# Antibody variants against a LysR family transcriptional regulator

This site, on a LysR family transcriptional regulator from Alphaproteobacteria, posed a problem of mixed chemistry. Its helices carried aromatic and aliphatic side chains beside charged ones, with strands and polar loops nearby. An antibody Fv had to cover the nonpolar surface without leaving buried polar groups short of partners.

Target sequence: MTDTPQPSLKPILRIHFSGQDRLGRGKMELLEHIRETGSISAAGRAMDMSYRRAWLLISELNHMFREPAVESQRGGQKGGGAALTPFGEELLRRFRGMETTLRAAIADDLDWLEANRSTDDASAEKP

Starting Fv: VH: EVQLVESGGGLVQPGRSLRLSCTASGFTFSESDMDWVRQAPGKGLEWVAEIDGLGDKYHTEYAESVKGRFTISRDDSKSIVYLQMNSLRTEDTALYYCTRAEYLFIGAEHAYIMDVWGKGTTVTVSS VL: DIQMTQSPSSVSASVGDRVTITCRASQSIYDYLNWYQQKPGKAPKLLIYKASNLQSGVPSRFSGSGSGTDFTLTISSLQPEDFASYFCQQYYGLPLTFGGGTKVEME

The predicted pose of the binder on its target:
């Protein structure tokens, strides 16, 4: 049994709702960082994004569903604490579960794609 | 208590430059976003530029109509925001307001407001 | 850019009248809309944020409603100090954009 090259392929899941609402990696990574740091500002810095961009993504997410995904730990301003709501925790858990299931379901196809990649010096891409 | 005072307006010929200043008092200047909004005579309001506070590394944004010609900057030690206006055109003629912009994040409610305005400084660009 | 179309451009009214001003966005902006009042020779003043929330110190005769693309500012009983121009402003995206304004003037 010989090792095959490890696949470098990275499927991306994005769900388009009616209208212009979208759910994907950016919003999910931001939720993970908010859970870890307790701060939208800190989460934005972890993703090399401004507070305004992080704030907008969270605001969009809080409008997409009947329940908000993120709320302030204390009232007020930029730099105040933030946390995932119970809905936000469940949303993150389910989205990551969908990604895992998807990757497992298409693993053979990903292997086939990788095996048919060009073999020149510049074939690998960074994430 | 909270005050914004603009200065540096005047009459200039097209192609010339002006620098506007806005002196702030009565709040923690270094943490606030600061914006310039202009109003041509008898016309509506047009957002011009924004500079974030220290927490977002003074990130700047510009209206397309001024990008490449105007530069917003700040000196937190003096509580001053500047607007360097180069290559002025007749359509830049306006009353220029300095504003403080604030994020409101109360529970799950998200808003971005311009809650403090100066009285403006007039820039007239004519031959 | 998100265009904000405001109507009417002017309205003549008397003290005690109900005044309604509308604002339409070129795309959905949820409820990410503010209303400002501007009296002649003065800077704008925030009245309503996030479509329907009164700013501190704003009289209850002012109200805002709407979401998506269509928004309304209502003055339930016009007072002498309410003769001014009114502007909507979206903050859903950059550039921040204002409506063209509505001038409320004495009949």
């Amino acid at each position: 049994m010989t090792d095959t090259p490890q696949p470098s392929l990275k499927p991306i899941l994005r769900i388009h709702f009616s209208g212009q609402d979208r759910l994907g990696r950016g919003k999910m990574e931001l939720l993970e960082h908010i859970r870890e740091t307790g701060s939208i500002s800190a989460a934005g810095r972890a993703m090399d994004m401004s507070y305004r961009r992080a704030w907008l993504l969270i605001s969009e997410l809080n409008h997409m569903f009947r329940e908000p995904a993120v709320e302030s730990q204390r009232g007020g301003q930029k730099g105040g604490g933030a946390a995932l709501t119970p809905f936000g925790e469940e949303l993150l858990r389910r989205f990551r579960g969908m990604e895992t299931t998807l990757r497992a379901a298409i693993a053979d196809d990903l292997d086939w794609l990788e095996a048919n990649r060009s073999t020149d010096d510049a074939s690998a891409e960074k994430p | 208590e909270v005050q914004l005072v603009e200065s540096g307006g005047g009459l200039v010929q097209p192609g010339r430059s002006l620098r506007l200043s806005c002196t702030a008092s009565g709040f923690t200047f270094s943490e606030s976003d600061m914006d310039w909004v202009r109003q041509a005579p008898g016309k509506g309001l047009e957002w011009v530029a924004e500079i974030d506070g220290l927490g977002d590394k003074y990130h700047t944004e510009y209206a397309e109509s001024v990008k490449g010609r105007f530069t917003i900057s700040r000196d937190d030690s003096k509580s001053i925001v500047y607007l360097q206006m180069n290559s002025l055109r007749t359509e830049d003629t306006a009353l220029y307001y300095c504003t403080r912009a604030e994020y409101l994040f109360i529970g799950a409610e998200h808003a971005y407001i311009m809650d403090v305005w100066g009285k403006g400084t007039t820039v007239t660009v004519s031959s | 850019d998100i265009q904000m179309t405001q109507s009417p451009s002017s309205v003549s009214a008397s003290v005690g009248d109900r005044v309604t001003i509308t604002c339409r966005a070129s795309q959905s902006i949820y409820d990410y809309l503010n209303w400002y009042q501007q009296k002649p020779g003065k800077a704008p003043k925030l009245l309503i944020y996030k479509a329907s929330n009164l700013q501190s110190g704003v009289p209850s005769r002012f109200s805002g409603s709407g979401s998506g693309t269509d928004f309304t500012l209502t003055i339930s009983s016009l007072q002498p100090e309410d003769f001014a121009s009114y502007f909507c402003q979206q903050y859903y995206g950059l550039p921040l954009t204002f409506g063209g304004g509505t001038k409320v003037e004495m009949e």

All structures and outcomes here were computed rather than measured, and real binding may differ. Numbering runs sequentially along each chain, and antibody residues are marked heavy or light. Each variant was compared with the reference, meaning the best design up to that point.

## 1. Heavy A108F

The predicted affinity with heavy A108F roughly equalled that of the reference, the starting Fv. In CDR-H3, heavy Ala108 rested against target Pro68. Phenylalanine kept that contact and also reached target Val70, Glu71 and Thr85. There was apparently room for a ring, but covering more surface brought no clear benefit, and alanine stayed.

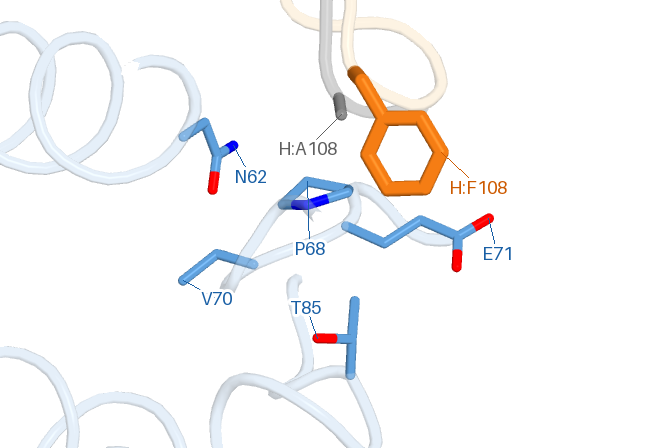
Heavy A108F is shown with the old side chain in gray, the new one in orange, and target Asn62, Pro68, Val70, Glu71 and Thr85 in blue. These views use one predicted model apiece and draw its polar contacts as dashes; the text follows the consensus of the predictions, so the two can differ.

## 2. Heavy Y103Q, heavy H110Y and light Y91F

With heavy Y103Q, heavy H110Y and light Y91F, the Fv was predicted to bind far more loosely. All three original residues had packed against target Trp55. Heavy Tyr103 had also met target Tyr51, Arg52 and Lys78, and heavy His110 had met target Ser59.

The variant could not be placed reliably, so its contacts were unknown. Disturbing several neighbors of one tryptophan may have undone the interface, but no single change could be blamed. None was kept.

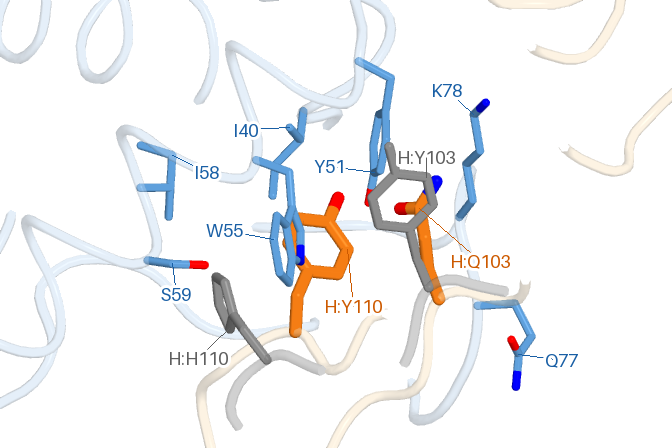
Heavy Y103Q and H110Y are overlaid on the reference pose, near target Tyr51, Trp55, Ile58, Ser59 and Lys78.

## 3. Light Y91V

Carrying light Y91V, the Fv was essentially unchanged in predicted binding. Light Tyr91 in CDR-L3 had lain against target Trp55, whereas valine made a backbone hydrogen bond to target Arg52. Light Tyr32 took up packing on the tryptophan and lost its hydrogen bond to target His63, so a neighboring ring may have covered for the missing one. The reference stood.

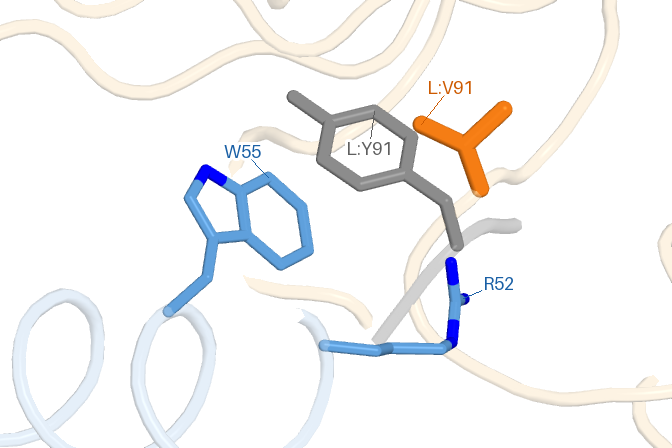
Light Y91V is shown beside target Arg52 and Trp55.

## 4. Heavy G55E

According to the structural model, heavy G55E left binding about the same. Heavy Gly55 in CDR-H2 had only grazed target Arg45. Glutamate packed against that arginine, formed a salt bridge with it and hydrogen-bonded to target Ser41. The cost of desolvating and ordering a flexible, charged side chain may have cancelled these gains. The change was not kept.

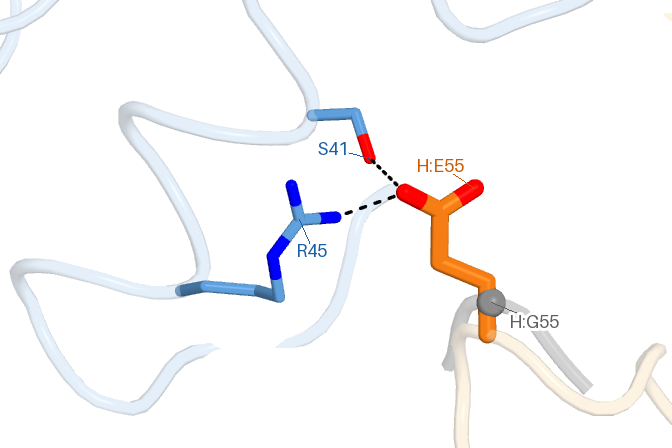
Heavy G55E is shown with target Ser41 and Arg45.

## 5. Heavy G55A

At the same position, heavy G55A had a neutral influence on predicted binding. The glancing contact with target Arg45 disappeared, and alanine found no lasting partner. Together with the glutamate result, this suggested that the position depended little on either glycine's flexibility or a side-chain contact. Glycine remained.

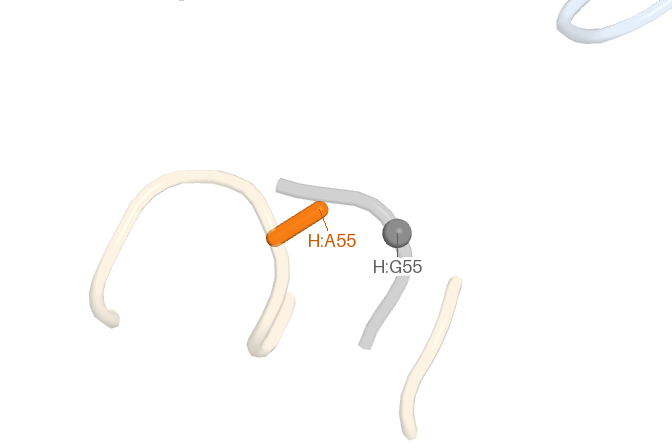
Heavy G55A is shown with no target residue near enough to draw.

## 6. Light Y32N

The computed affinity conferred by light Y32N exceeded that of the reference. Light Tyr32 in CDR-L1 had packed against target Ser59 and His63 and hydrogen-bonded to the histidine. Asparagine kept only the hydrogen bond.

Across the interface, heavy Asp35 gained a salt bridge to target Arg52. Heavy Asp52 settled against target Ser50 and replaced heavy Asp56 in bonding to the backbone of target Tyr51. A smaller light-chain residue may have let the heavy chain seat better. This variant became the reference.

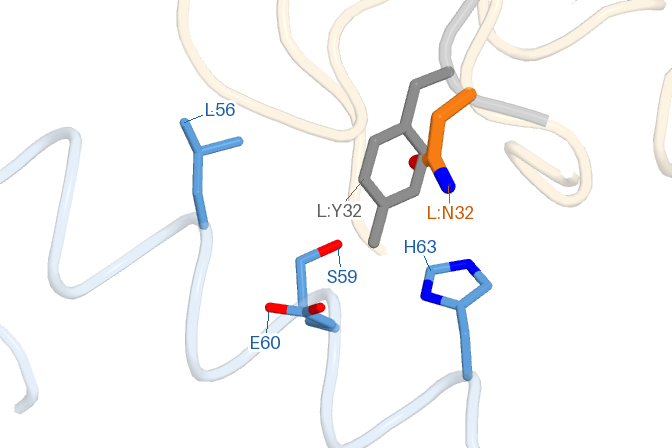
Light Y32N is shown among target Leu56, Ser59, Glu60 and His63.

## 7. Heavy E102H

With heavy E102H, the Fv was expected to bind more loosely. Neither residue at this CDR-H3 position held a steady target contact, yet the pose shifted. The salt bridge to target Arg52 passed from heavy Asp35 to heavy Glu50, heavy Asp52 left target Ser50, and heavy Phe105 gained packing on target Lys78 and Gly79. Heavy Glu102 may have acted indirectly, through loop shape or its charge near a basic surface, and it was retained.

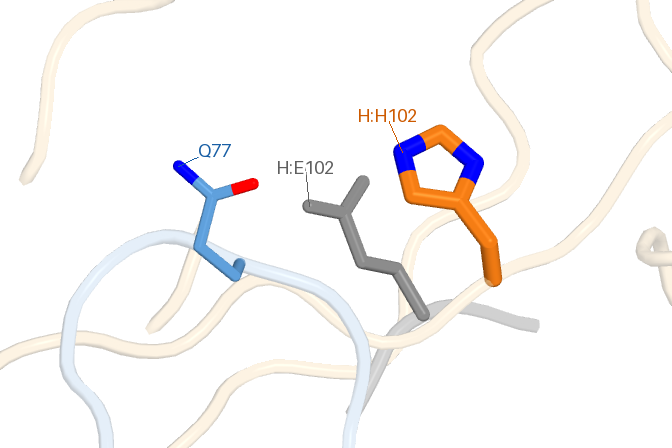
Heavy E102H is shown near target Gln77.

## 8. Heavy Y103Q, heavy H110M and light N32H

Carrying heavy Y103Q, heavy H110M and light N32H, the Fv was impaired in modelled binding. Heavy Gln103 still packed on target Tyr51 and Trp55 but lacked tyrosine's packing and hydrogen bond with target Arg52. Heavy Met110 preserved contact with target Trp55, Ile58 and Ser59 but lost histidine's packing and hydrogen bond with target Asn62.

Light His32 packed on target Ser59 and His63 and hydrogen-bonded to the serine, while light Asp31 took over the bond to the histidine. The recently gained contacts of heavy Asp35 and Asp52 vanished. Lost polar contacts or renewed bulk at light position 32 could each have contributed, and the variant was set aside.

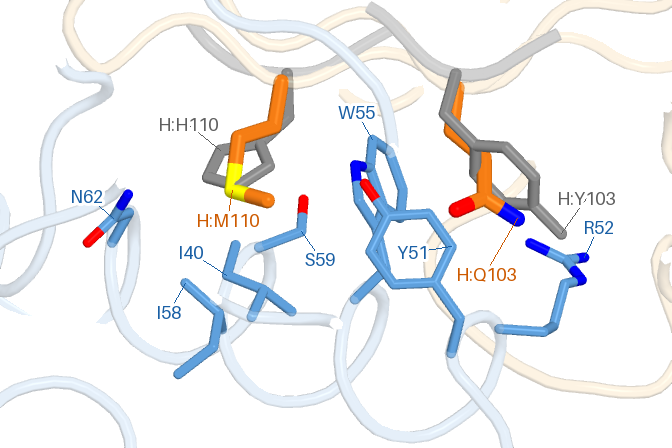
Heavy H110M and Y103Q are shown with target Tyr51, Arg52, Trp55, Ile58, Ser59 and Asn62.

## 9. Heavy L54G, A111I and Y112M

In the structural model, heavy L54G, A111I and Y112M together increased binding. Heavy position 54 had no persistent target contact before or after, and heavy position 111 only brushed target Trp55 in both forms. Heavy Tyr112 had packed on target Arg52 and Trp55 and hydrogen-bonded to the arginine, whereas methionine merely skimmed the tryptophan.

Elsewhere, heavy Glu50 gained a salt bridge to target Arg52, and the backbones of heavy Gly53 and Tyr103 bonded to target Lys78 and Tyr51, respectively. Heavy Gly55 and Asp56 lost contacts with target Arg45, Ser41 and Tyr51. The benefit may have come from this rearrangement, though no change was tested alone. All three were carried forward.

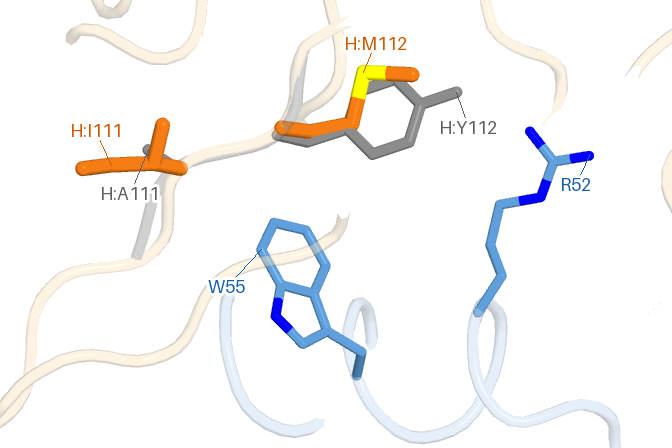
Heavy Y112M and A111I are shown beside target Arg52 and Trp55.

## 10. Heavy G53S

Heavy G53S, within CDR-H2, favored binding in the prediction. Glycine had bonded to target Lys78 through its backbone, and serine did so through its side chain. Heavy Lys57 gained a salt bridge to target Asp48, and heavy Met112 packed against target Arg52 and Leu56.

The heavy Glu50 salt bridge was lost, as were backbone bonds from heavy Tyr103 and Leu104 to target Tyr51 and Trp55. A small hydroxyl plausibly suited the lysine's charged tip, although the wider adjustments may also have mattered. This variant became the reference.

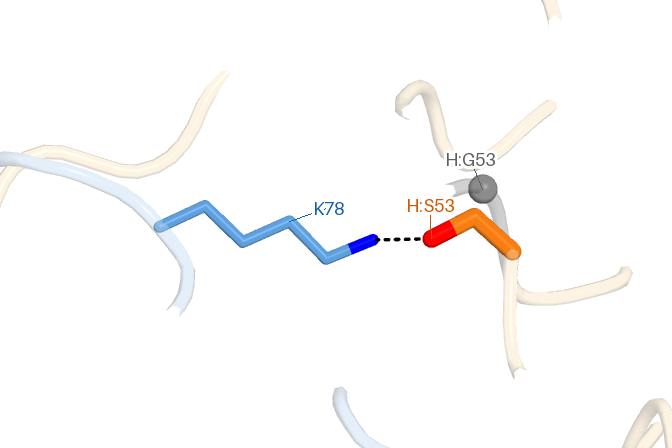
Heavy G53S is shown with target Lys78.

## 11. Heavy I106V, heavy G107V and light N32S

The predicted affinity with heavy I106V, heavy G107V and light N32S about matched that of the reference. Heavy Ile106 had packed on target Gly75, while valine only grazed that region. Heavy Val107 preserved glycine's backbone bonding to target Ser72 and added packing on target Glu71. Light Ser32 lost asparagine's hydrogen bond to target His63.

New backbone bonds joined heavy Ser53 to target Lys78 and heavy Phe105 to target Ser72. Gains and losses may have balanced, and the changes were not adopted.

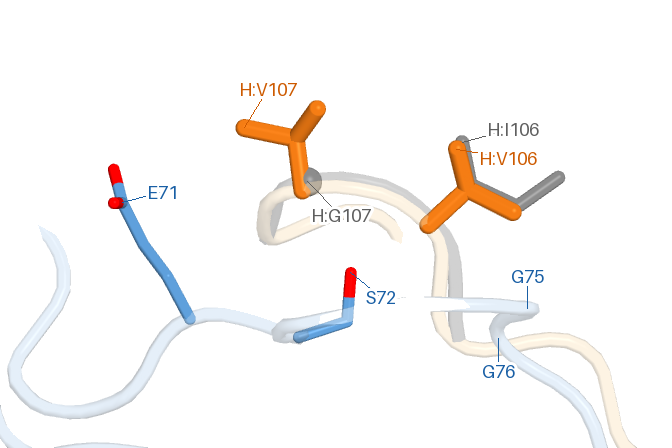
Heavy G107V and I106V are shown along target Glu71, Ser72, Gly75 and Gly76.

## 12. Heavy L104Q

With heavy L104Q, the Fv was predicted to bind much like the reference. Heavy Leu104 in CDR-H3 had made marginal contact with target Trp55 and Gly76, and glutamine kept only a faint touch on the tryptophan. The side chain was probably too little engaged for its polarity to matter. Leucine stayed.

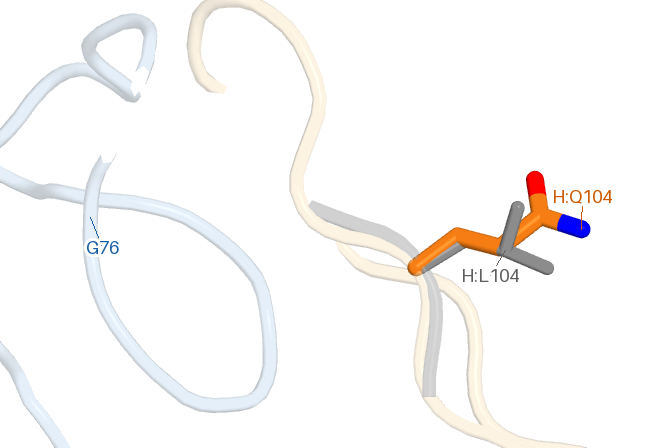
Heavy L104Q is shown near target Gly76.

## 13. Heavy D33W

Carrying heavy D33W, the Fv was severely impaired in predicted binding. Heavy Asp33 in CDR-H1 had formed a salt bridge with target Lys78, which tryptophan exchanged for packing on target Tyr51. Heavy Met112 lost its packing on target Arg52 and Leu56, and heavy His110 bonded to the backbone of target Ser59 instead of to target Asn62. Heavy Glu50 regained its salt bridge to target Arg52.

Removing the lysine's counter-charge and adding a bulky ring may both have been costly. The change was rejected.

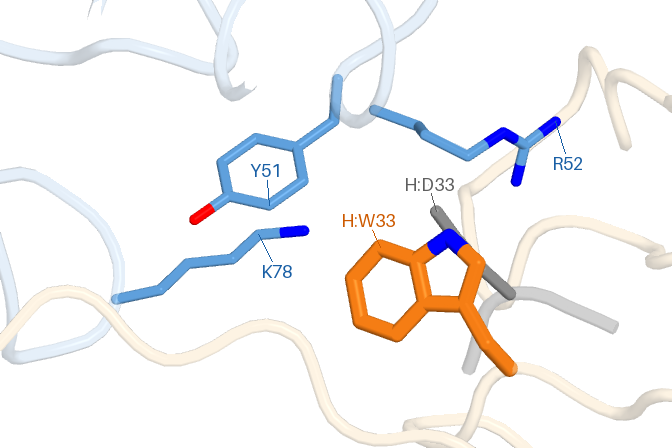
Heavy D33W is shown with target Tyr51, Arg52 and Lys78.

## 14. Heavy K57T

According to the model, heavy K57T left binding essentially unaffected. Heavy Lys57 in CDR-H2 had paired with target Asp48, and threonine made no stable contact. As with glutamate at heavy position 55, this salt bridge seemed worth little, perhaps because water solvated the charges about as well. Lysine was retained.

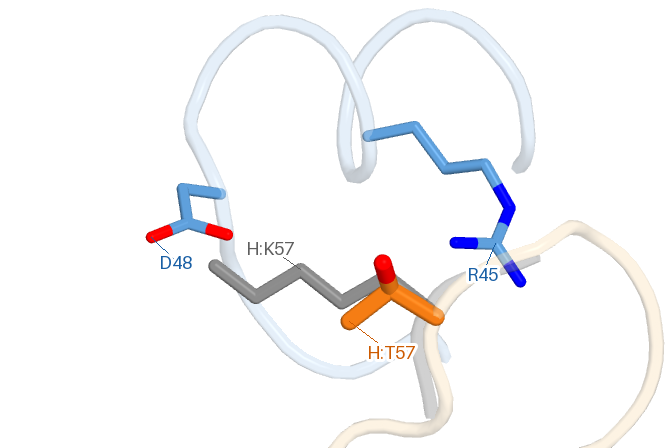
Heavy K57T is shown beside target Arg45 and Asp48.

## 15. Heavy H110R

Heavy H110R, within CDR-H3, strongly disfavored predicted binding. Arginine still packed on target Trp55 and Ser59 but lost histidine's contact with target Ile58 and its hydrogen bond to target Asn62. Heavy Glu61 also lost its packing on target Ser50. A long cation probably fitted this partly nonpolar helix face less well than a compact, polar ring. Histidine stayed.

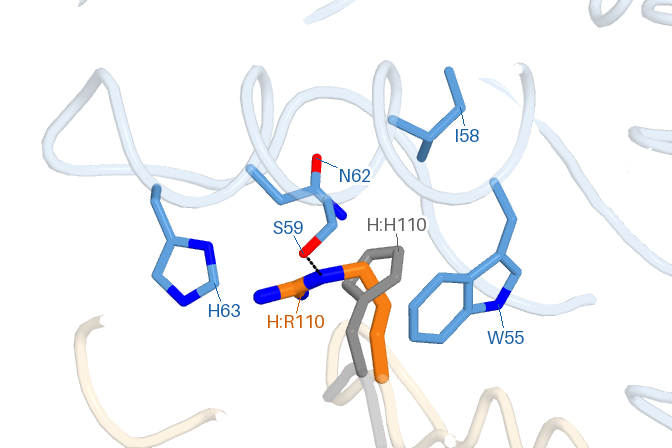
Heavy H110R is shown against target Trp55, Ile58, Ser59, Asn62 and His63.

## The final design and what the predictions favor

The best design was variant 10, which combined light Y32N with heavy G53S, L54G, A111I and Y112M. Its predicted binding was far better than that of the starting Fv.

Final Fv: VH: EVQLVESGGGLVQPGRSLRLSCTASGFTFSESDMDWVRQAPGKGLEWVAEIDSGGDKYHTEYAESVKGRFTISRDDSKSIVYLQMNSLRTEDTALYYCTRAEYLFIGAEHIMIMDVWGKGTTVTVSS VL: DIQMTQSPSSVSASVGDRVTITCRASQSIYDNLNWYQQKPGKAPKLLIYKASNLQSGVPSRFSGSGSGTDFTLTISSLQPEDFASYFCQQYYGLPLTFGGGTKVEME

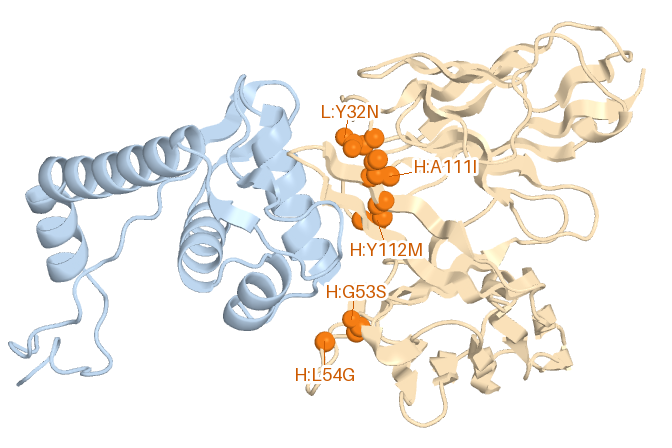
The final complex is shown with the target in pale blue, the Fv in pale orange and the side chains that differ from the start as orange spheres.

The predictions favored acidic and small polar partners for the target's basic residues. Heavy Asp33 and Ser53 met target Lys78, and heavy Asp35, never varied itself, paired with target Arg52. Around target Trp55, they favored rings that could both pack and hydrogen-bond, namely heavy His110 and Tyr103, although the tyrosine was only changed in combinations. Heavy Phe105 and the backbone of heavy Gly107 held the target strand around Ser72.

Near target His63, asparagine was preferred to tyrosine at light position 32. Heavy Gly54, Ile111 and Met112 were supported only as a set. Heavy positions 55, 57, 104 and 108 and light position 91 tolerated the changes tried, and added contacts there brought no predicted gain.

Above all, the predictions argued against replacing heavy Asp33 with a bulky aromatic or heavy His110 with a long cation. They also favored keeping the acid at heavy position 102, even though it made no steady contact with the target.